The target was a bacterial DUF3800 domain-containing protein.

Target sequence: MTQTYNIYGDESCHIENDHNKVMVLGVVWCPDKITKKIGRDIREIKRKHGLKADFEIKWTKVSKSKVDFYLEIVEYFFNNNALRFRGLVVPDKSKLDHERFGSEHNEFYYKMYFYVLRNIIQNDNRYRVYLDIKDTLGREKLDVLKGCLQNANYDYNRNAIERIQHIRSHEVEQLQLADLFIGALGYVHRGLTSNEGKVEIIEKIKERSAKSLTRSTFPSETKFNVFVWEAN

Starting binder sequence: MTLEEVYKIAVNIVNSYKFASSFLDKEERKEEFDNSKAQAKYAMKDLSEEEKQELKDRLEEEFKDSEIAQELIKKAF

A model of the two together, with the target as the first chain:
Amino acid sequence: MTQTYNIYGDESCHIENDHNKVMVLGVVWCPDKITKKIGRDIREIKRKHGLKADFEIKWTKVSKSKVDFYLEIVEYFFNNNALRFRGLVVPDKSKLDHERFGSEHNEFYYKMYFYVLRNIIQNDNRYRVYLDIKDTLGREKLDVLKGCLQNANYDYNRNAIERIQHIRSHEVEQLQLADLFIGALGYVHRGLTSNEGKVEIIEKIKERSAKSLTRSTFPSETKFNVFVWEAN
Amino acid sequence: MTLEEVYKIAVNIVNSYKFASSFLDKEERKEEFDNSKAQAKYAMKDLSEEEKQELKDRLEEEFKDSEIAQELIKKAF
């Protein structure tokens, strides 16, 4: 039986930002049929903690005073077997060889998304990919990325990926989950420890994933997958 | 599939390989090359030998300025 998934992608730091050498891309995906239910469930958790339904979960706004809310969001993710996450970490983006990678920042994002998405796409399923990134990916480059994924996965009918497109909606709760996890990975890889709320969230993720978050997970890990990318 | 439909797919296969080869390491490029050959074979499966030769000629002209593309076209089409 063919299953359709929605994949929601976000990033924590643009390649041109010199203040933070760590860059993280991440995706959250789930079956399309439960996408709205997940949204409602997350908004109910917001309400339970006295937050408005349109409260935006963002890593940069995590505070100790709201830590119980964020911990319940993390628990919701891990308790919902249909939700999955894959993050790609570039530990030091200043070491990227731009001439080898095509010399443009936008082409590097396509390459990162190729590595993120390649291990998720399976030919007997269907996927709708929504990317919330600040730099504009040209339509032509999205078509090339789709082709790369089709080739790499032996998608002979060229139909496993129904679409790859930009999305700019901060109201999509799956993107808010991605932001939280991307931020947590970035914090770990930057070696930061000063924000108590952020540290508590990270410790919960480590506990529930049974991972350190500092190294790549096995390729077969489908719940909370981390890929640390060494740019050669 | 018509020759024209296959041509559009083939152009995408070759462009995707060129793009991937710009950032994959040697082992990954070899795997991507083999995957691209398999995709090309499948795309051409219903073409006549005359149509396959016309496809190959059109691809060689389209990508005449790319040695990377020419290597794939020679081996896969």

All structures were predicted, and every binding outcome was computed from them rather than measured.

The first variant changed serine 16 to phenylalanine in binder helix 1. The serine hydrogen-bonded to the backbone of target Val144 and Cys148 and lay against Gly147 and Cys148. The mutation was predicted to be deleterious, so the starting design remained the baseline. No reliable complex emerged, plausibly because a ring could neither fit so near the target helix nor replace those bonds.

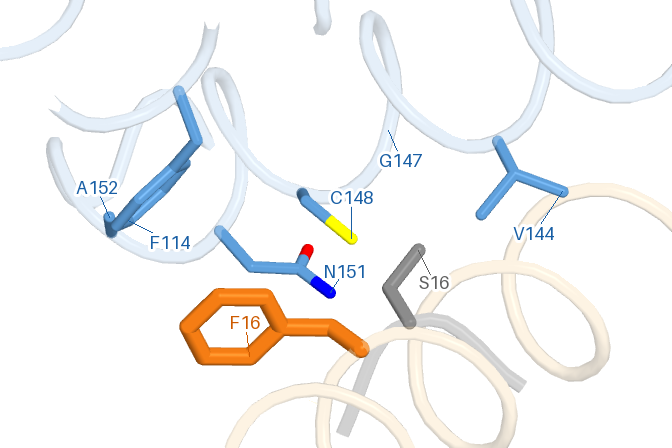
Serine 16 (gray) to phenylalanine (orange), with target residues including Val144, Gly147 and Cys148 in blue. Dashes in these pictures mark polar contacts in a single prediction; some don't hold up in repeat predictions, and the text doesn't count them.

Asparagine 12 to serine shortened a helix 1 side chain that hydrogen-bonded to target Arg158. This was expected to enhance affinity and became the baseline. Serine made the same bond, leaving the gain unexplained by contacts.

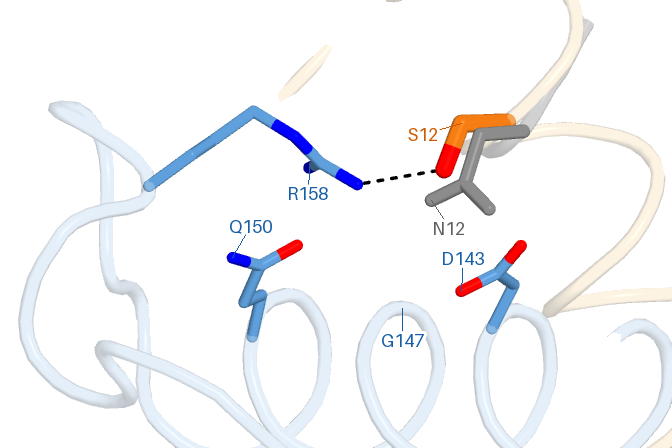
Asparagine 12 to serine, with target Asp143, Gly147, Gln150 and Arg158.

Serine 16 to aspartate, tyrosine 17 to phenylalanine and serine 22 to histidine were combined in helix 1. Ser16 bonded to the target backbone, while Tyr17 grazed target Asn151 and Ser22 grazed target Arg100 and Lys111. Predicted to be strongly deleterious, the variant was dropped. Its placement was uncertain; a carboxylate facing backbone carbonyls was a plausible cause, though not an isolated one.

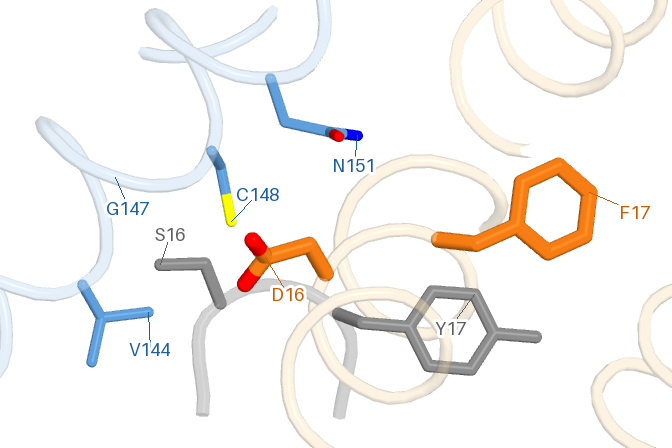
Serine 16 to aspartate and tyrosine 17 to phenylalanine, with target Val144, Gly147, Cys148 and Asn151.

In helix 2, glutamate 28 to lysine replaced a residue that hydrogen-bonded to target Tyr115 and formed a salt bridge with Arg118. The mutation was expected to reduce affinity and was not kept. No dependable binding mode was found, perhaps because lysine repelled the arginine.

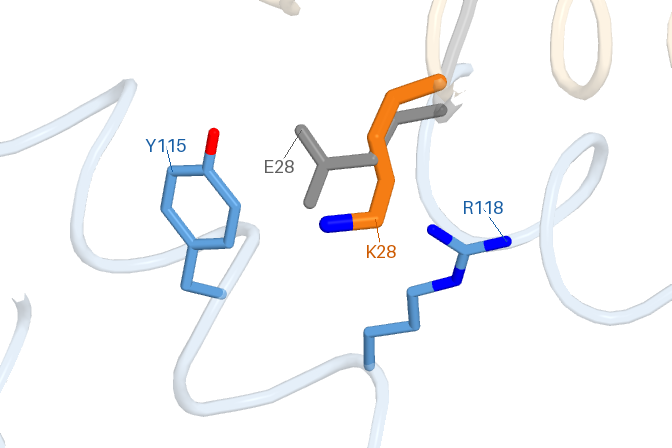
Glutamate 28 to lysine, with target Tyr115 and Arg118.

The next variant joined phenylalanine 23 to tyrosine, glutamate 32 to leucine and glutamine 39 to glutamate. In helix 1, Phe23 nestled among target Phe101, Lys111, Phe114 and Tyr115. In helix 2, Glu32 made only marginal contact, while Gln39 hydrogen-bonded to target Arg158 and the Gln150 backbone. A large reduction in affinity was expected, and the baseline stood. The complex could not be modelled reliably. Burying a new hydroxyl or charge may have contributed.

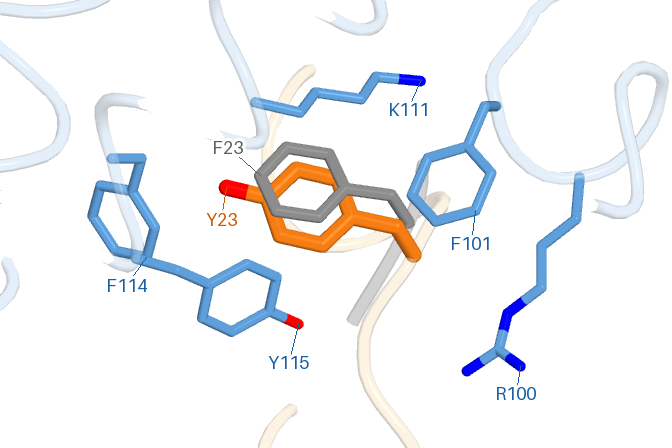
Phenylalanine 23 to tyrosine, with target Arg100, Phe101, Lys111, Phe114 and Tyr115.

Phenylalanine 23 to tryptophan, made alone, enlarged the ring in that same aromatic pocket. It was predicted to be deleterious and was discarded. The binder had no well-defined placement, suggesting that the indole fitted poorly.

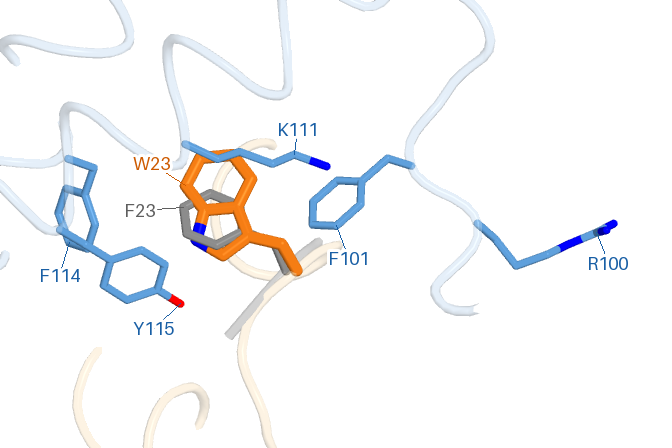
Phenylalanine 23 to tryptophan, with target Phe101, Lys111, Phe114 and Tyr115.

Asparagine 35 to alanine removed a helix 2 amide that touched and hydrogen-bonded to target Tyr154. The mutation was predicted to be strongly beneficial and was carried forward. Ala35 still rested on Tyr154. Binder Ser36 gained a hydrogen bond to target Asn151, binder Gln39 switched from the backbone of target Gln150 to that of Asp155, and binder Tyr42 lost its bond to target Asn157. The smaller side chain probably let the helix settle more comfortably against the target loop.

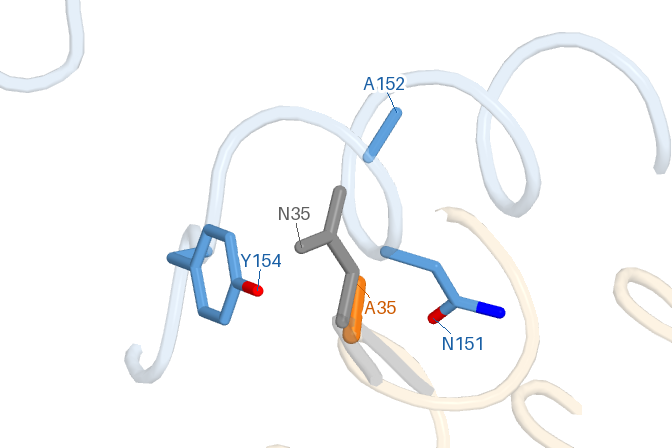
Asparagine 35 to alanine, with target Asn151, Ala152 and Tyr154.

Isoleucine 13 to threonine and phenylalanine 19 to glutamine in helix 1 accompanied alanine 38 to leucine in helix 2. The Ile13 backbone bonded to target Asn151, Phe19 contacted target Tyr110, Lys141 and Val144, and Ala38 met target Tyr154 and Tyr156. The set was expected to reduce affinity sharply and was rejected. No credible complex resulted, possibly reflecting lost aromatic packing at position 19 or crowding at 38.

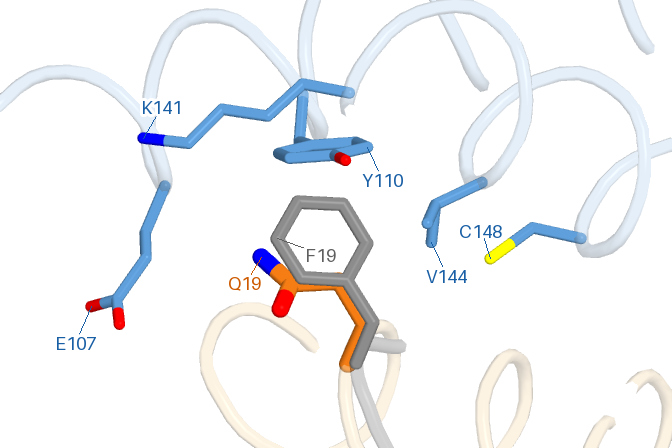
Phenylalanine 19 to glutamine, with target Glu107, Tyr110, Lys141 and Val144.

Another variant combined isoleucine 9 to valine, phenylalanine 19 to tyrosine and glutamine 39 to asparagine. Ile9, in helix 1, only brushed target Arg158; Phe19 lay on target Tyr110, Lys141 and Val144; and Gln39 bonded to target Arg158 and the Asp155 backbone. Affinity was expected to be greatly enhanced, and all three mutations entered the baseline.

Val9 now packed against target Arg158. Tyr19 hydrogen-bonded to target Glu107 and contacted Lys111 and Val144, while Asn39 bridged target Arg158 and the Asn151 backbone. Binder Tyr42 regained its bond to target Asn157, although binder Ser12 lost its bond to Arg158. Pairing a hydroxyl with a carboxylate and shortening the amide may both have helped, but no single mutation could be credited.

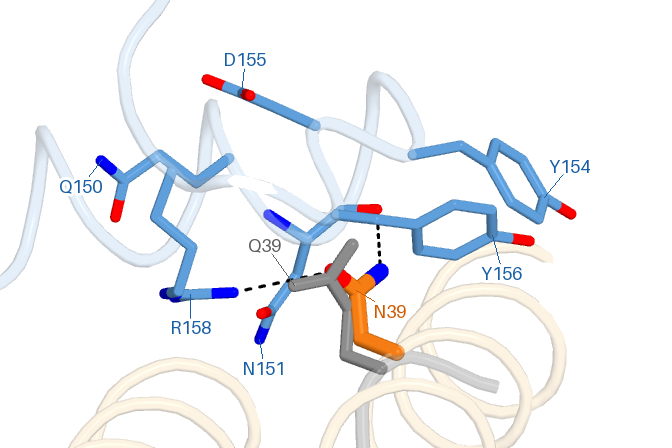
Glutamine 39 to asparagine, with target Asn151, Asp155, Tyr156 and Arg158.

Phenylalanine 23 to methionine put a flexible chain where the ring met target Arg100, Phe101, Lys111, Phe114 and Tyr115. It was predicted to be strongly deleterious and was not retained. Methionine shifted toward target Glu107 and Tyr110, leaving Phe114 and Tyr115, and binder Tyr19 lost its bond to Glu107. As with tyrosine and tryptophan, the pocket appeared to prefer a plain phenyl ring.

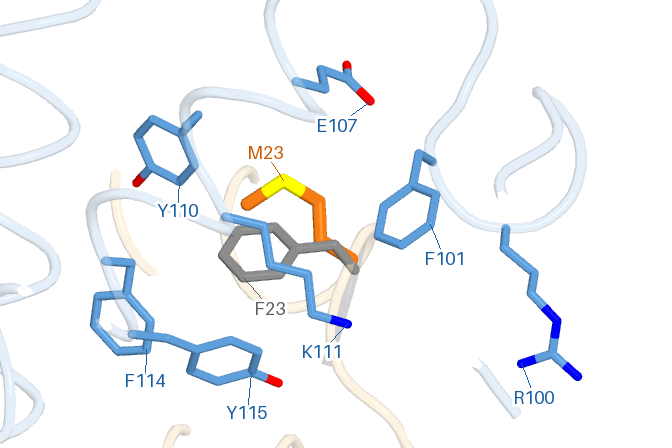
Phenylalanine 23 to methionine, with target Phe101, Glu107, Tyr110, Lys111, Phe114 and Tyr115.

Alanine 35 to isoleucine enlarged the side chain resting on target Tyr154. This was expected to reduce affinity substantially, so alanine stayed. Isoleucine also reached target Asn151 and Ala152, but binder Ser16 lost its bond to target Val144 and binder Glu32 left target Ala152. The extra bulk may have propped the surfaces apart, consistent with alanine's advantage over asparagine.

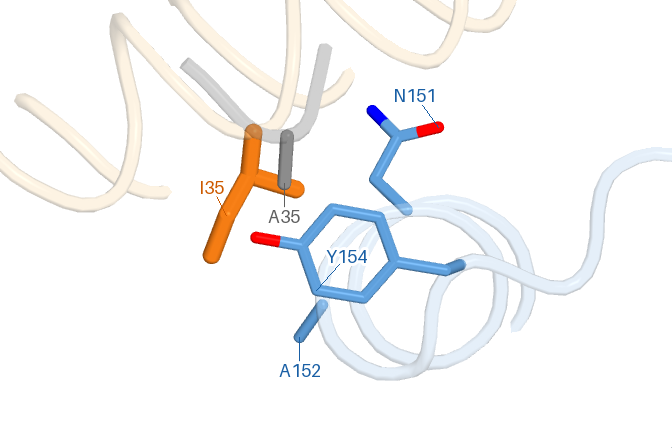
Alanine 35 to isoleucine, with target Asn151, Ala152 and Tyr154.

Aspartate 25 to phenylalanine in the binder loop was tested with serine 36 to phenylalanine and alanine 38 to leucine in helix 2. Asp25 skimmed target Arg100, Ser36 bonded to target Asn151, and Ala38 touched target Tyr154 and Tyr156. The combination was predicted to be highly deleterious and was set aside. Phe25 reached target Arg100 and Trp229, and Leu38 retained alanine's partners. However, hydrogen bonds disappeared between binder positions 13 and 36 and target Asn151, and between binder Tyr19 and target Glu107. Added packing apparently failed to compensate.

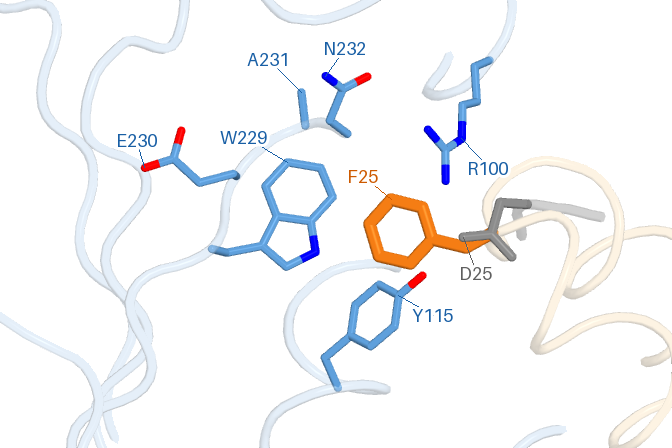
Aspartate 25 to phenylalanine, with target Arg100, Tyr115 and Trp229.

Isoleucine 13 to leucine altered a residue whose backbone bonded to target Asn151. Reduced affinity was expected, and the baseline was unchanged. The bond persisted and binder Tyr19 gained packing with target Glu107, so the contacts offered no clear explanation.

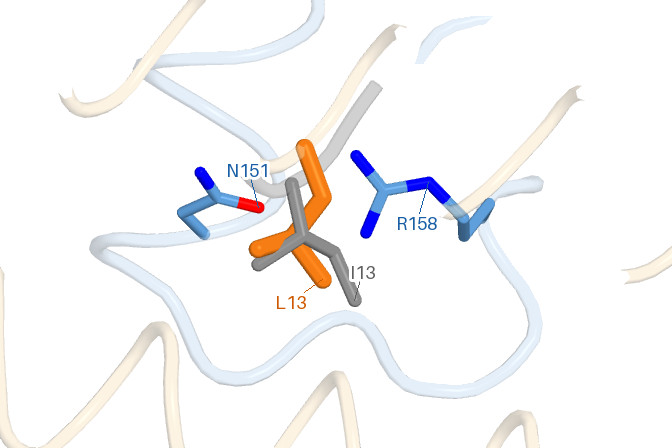
Isoleucine 13 to leucine, with target Asn151 and Arg158.

Asparagine 15 to methionine changed a helix 1 residue in slight contact with target Val144. It was predicted to be strongly deleterious and was not adopted. Methionine remained peripheral, but binder Tyr19 left target Lys111, and binder Phe23 left target Tyr115 and moved its backbone bond from Arg100 to Lys111. The effect may therefore have been indirect.

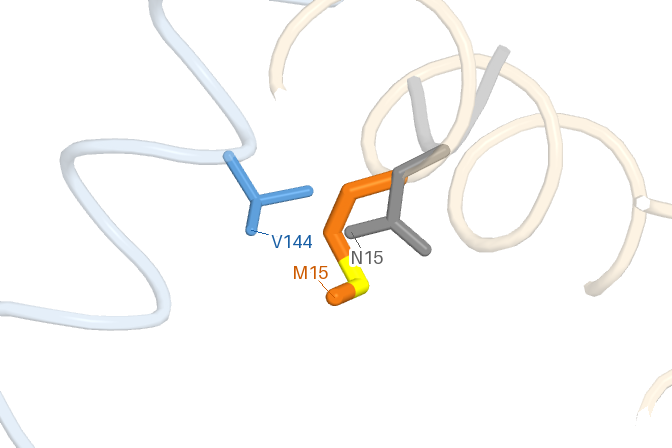
Asparagine 15 to methionine, with target Val144.

Valine 9 to glutamine replaced a nonpolar contact with target Arg158. The mutation was expected to reduce affinity, and valine was kept. Glutamine still touched the arginine, but binder Tyr19 and Leu24 lost contact with target Lys111 and Phe114, respectively. These distant changes hinted at a small shift of the binder, with no evident local cause.

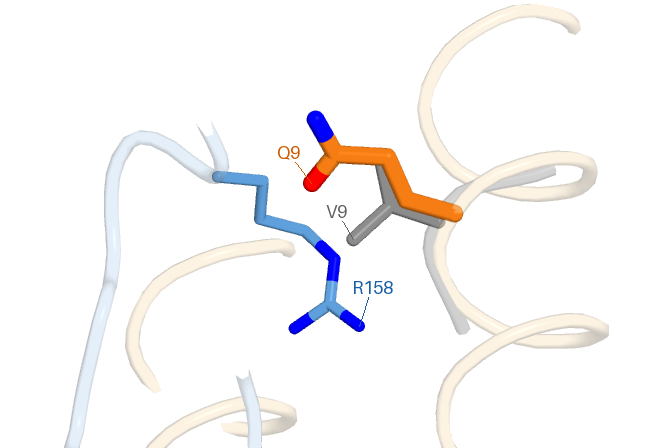
Valine 9 to glutamine, with target Arg158.

The best design carried Val9, Ser12, Tyr19, Ala35 and Asn39. Its interface was modelled with confidence, and its affinity was expected to be greatly enhanced over the start.

Final binder sequence: MTLEEVYKVAVSIVNSYKYASSFLDKEERKEEFDASKANAKYAMKDLSEEEKQELKDRLEEEFKDSEIAQELIKKAF

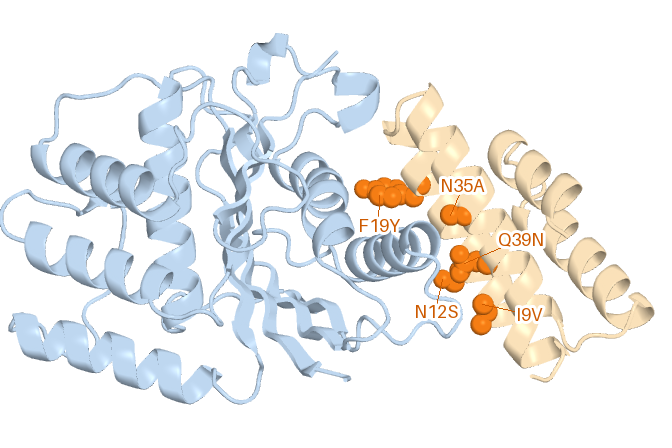
The final complex, with the target pale blue, the binder pale orange and side chains that differ from the start as orange spheres.

Overall, the predictions favored a binder whose first helix placed phenylalanine 23 in the pocket of target Phe101, Phe114 and Tyr115, and a small hydrogen-bond donor, Ser16, against the target backbone near Val144. On the second helix, they favored glutamate at 28 beside target Tyr115 and alanine at 35 against target Tyr154. Support came only from combined mutations for Tyr19 facing target Glu107, Val9 and Asn39 meeting target Arg158, and small residues at 36 and 38. Binder Ser12, Ile13 and Asn15 were preferred for less evident reasons. The predictions disfavored bulk at 16 or 35, positive charge at 28, glutamine at 9 and every tested replacement of Phe23.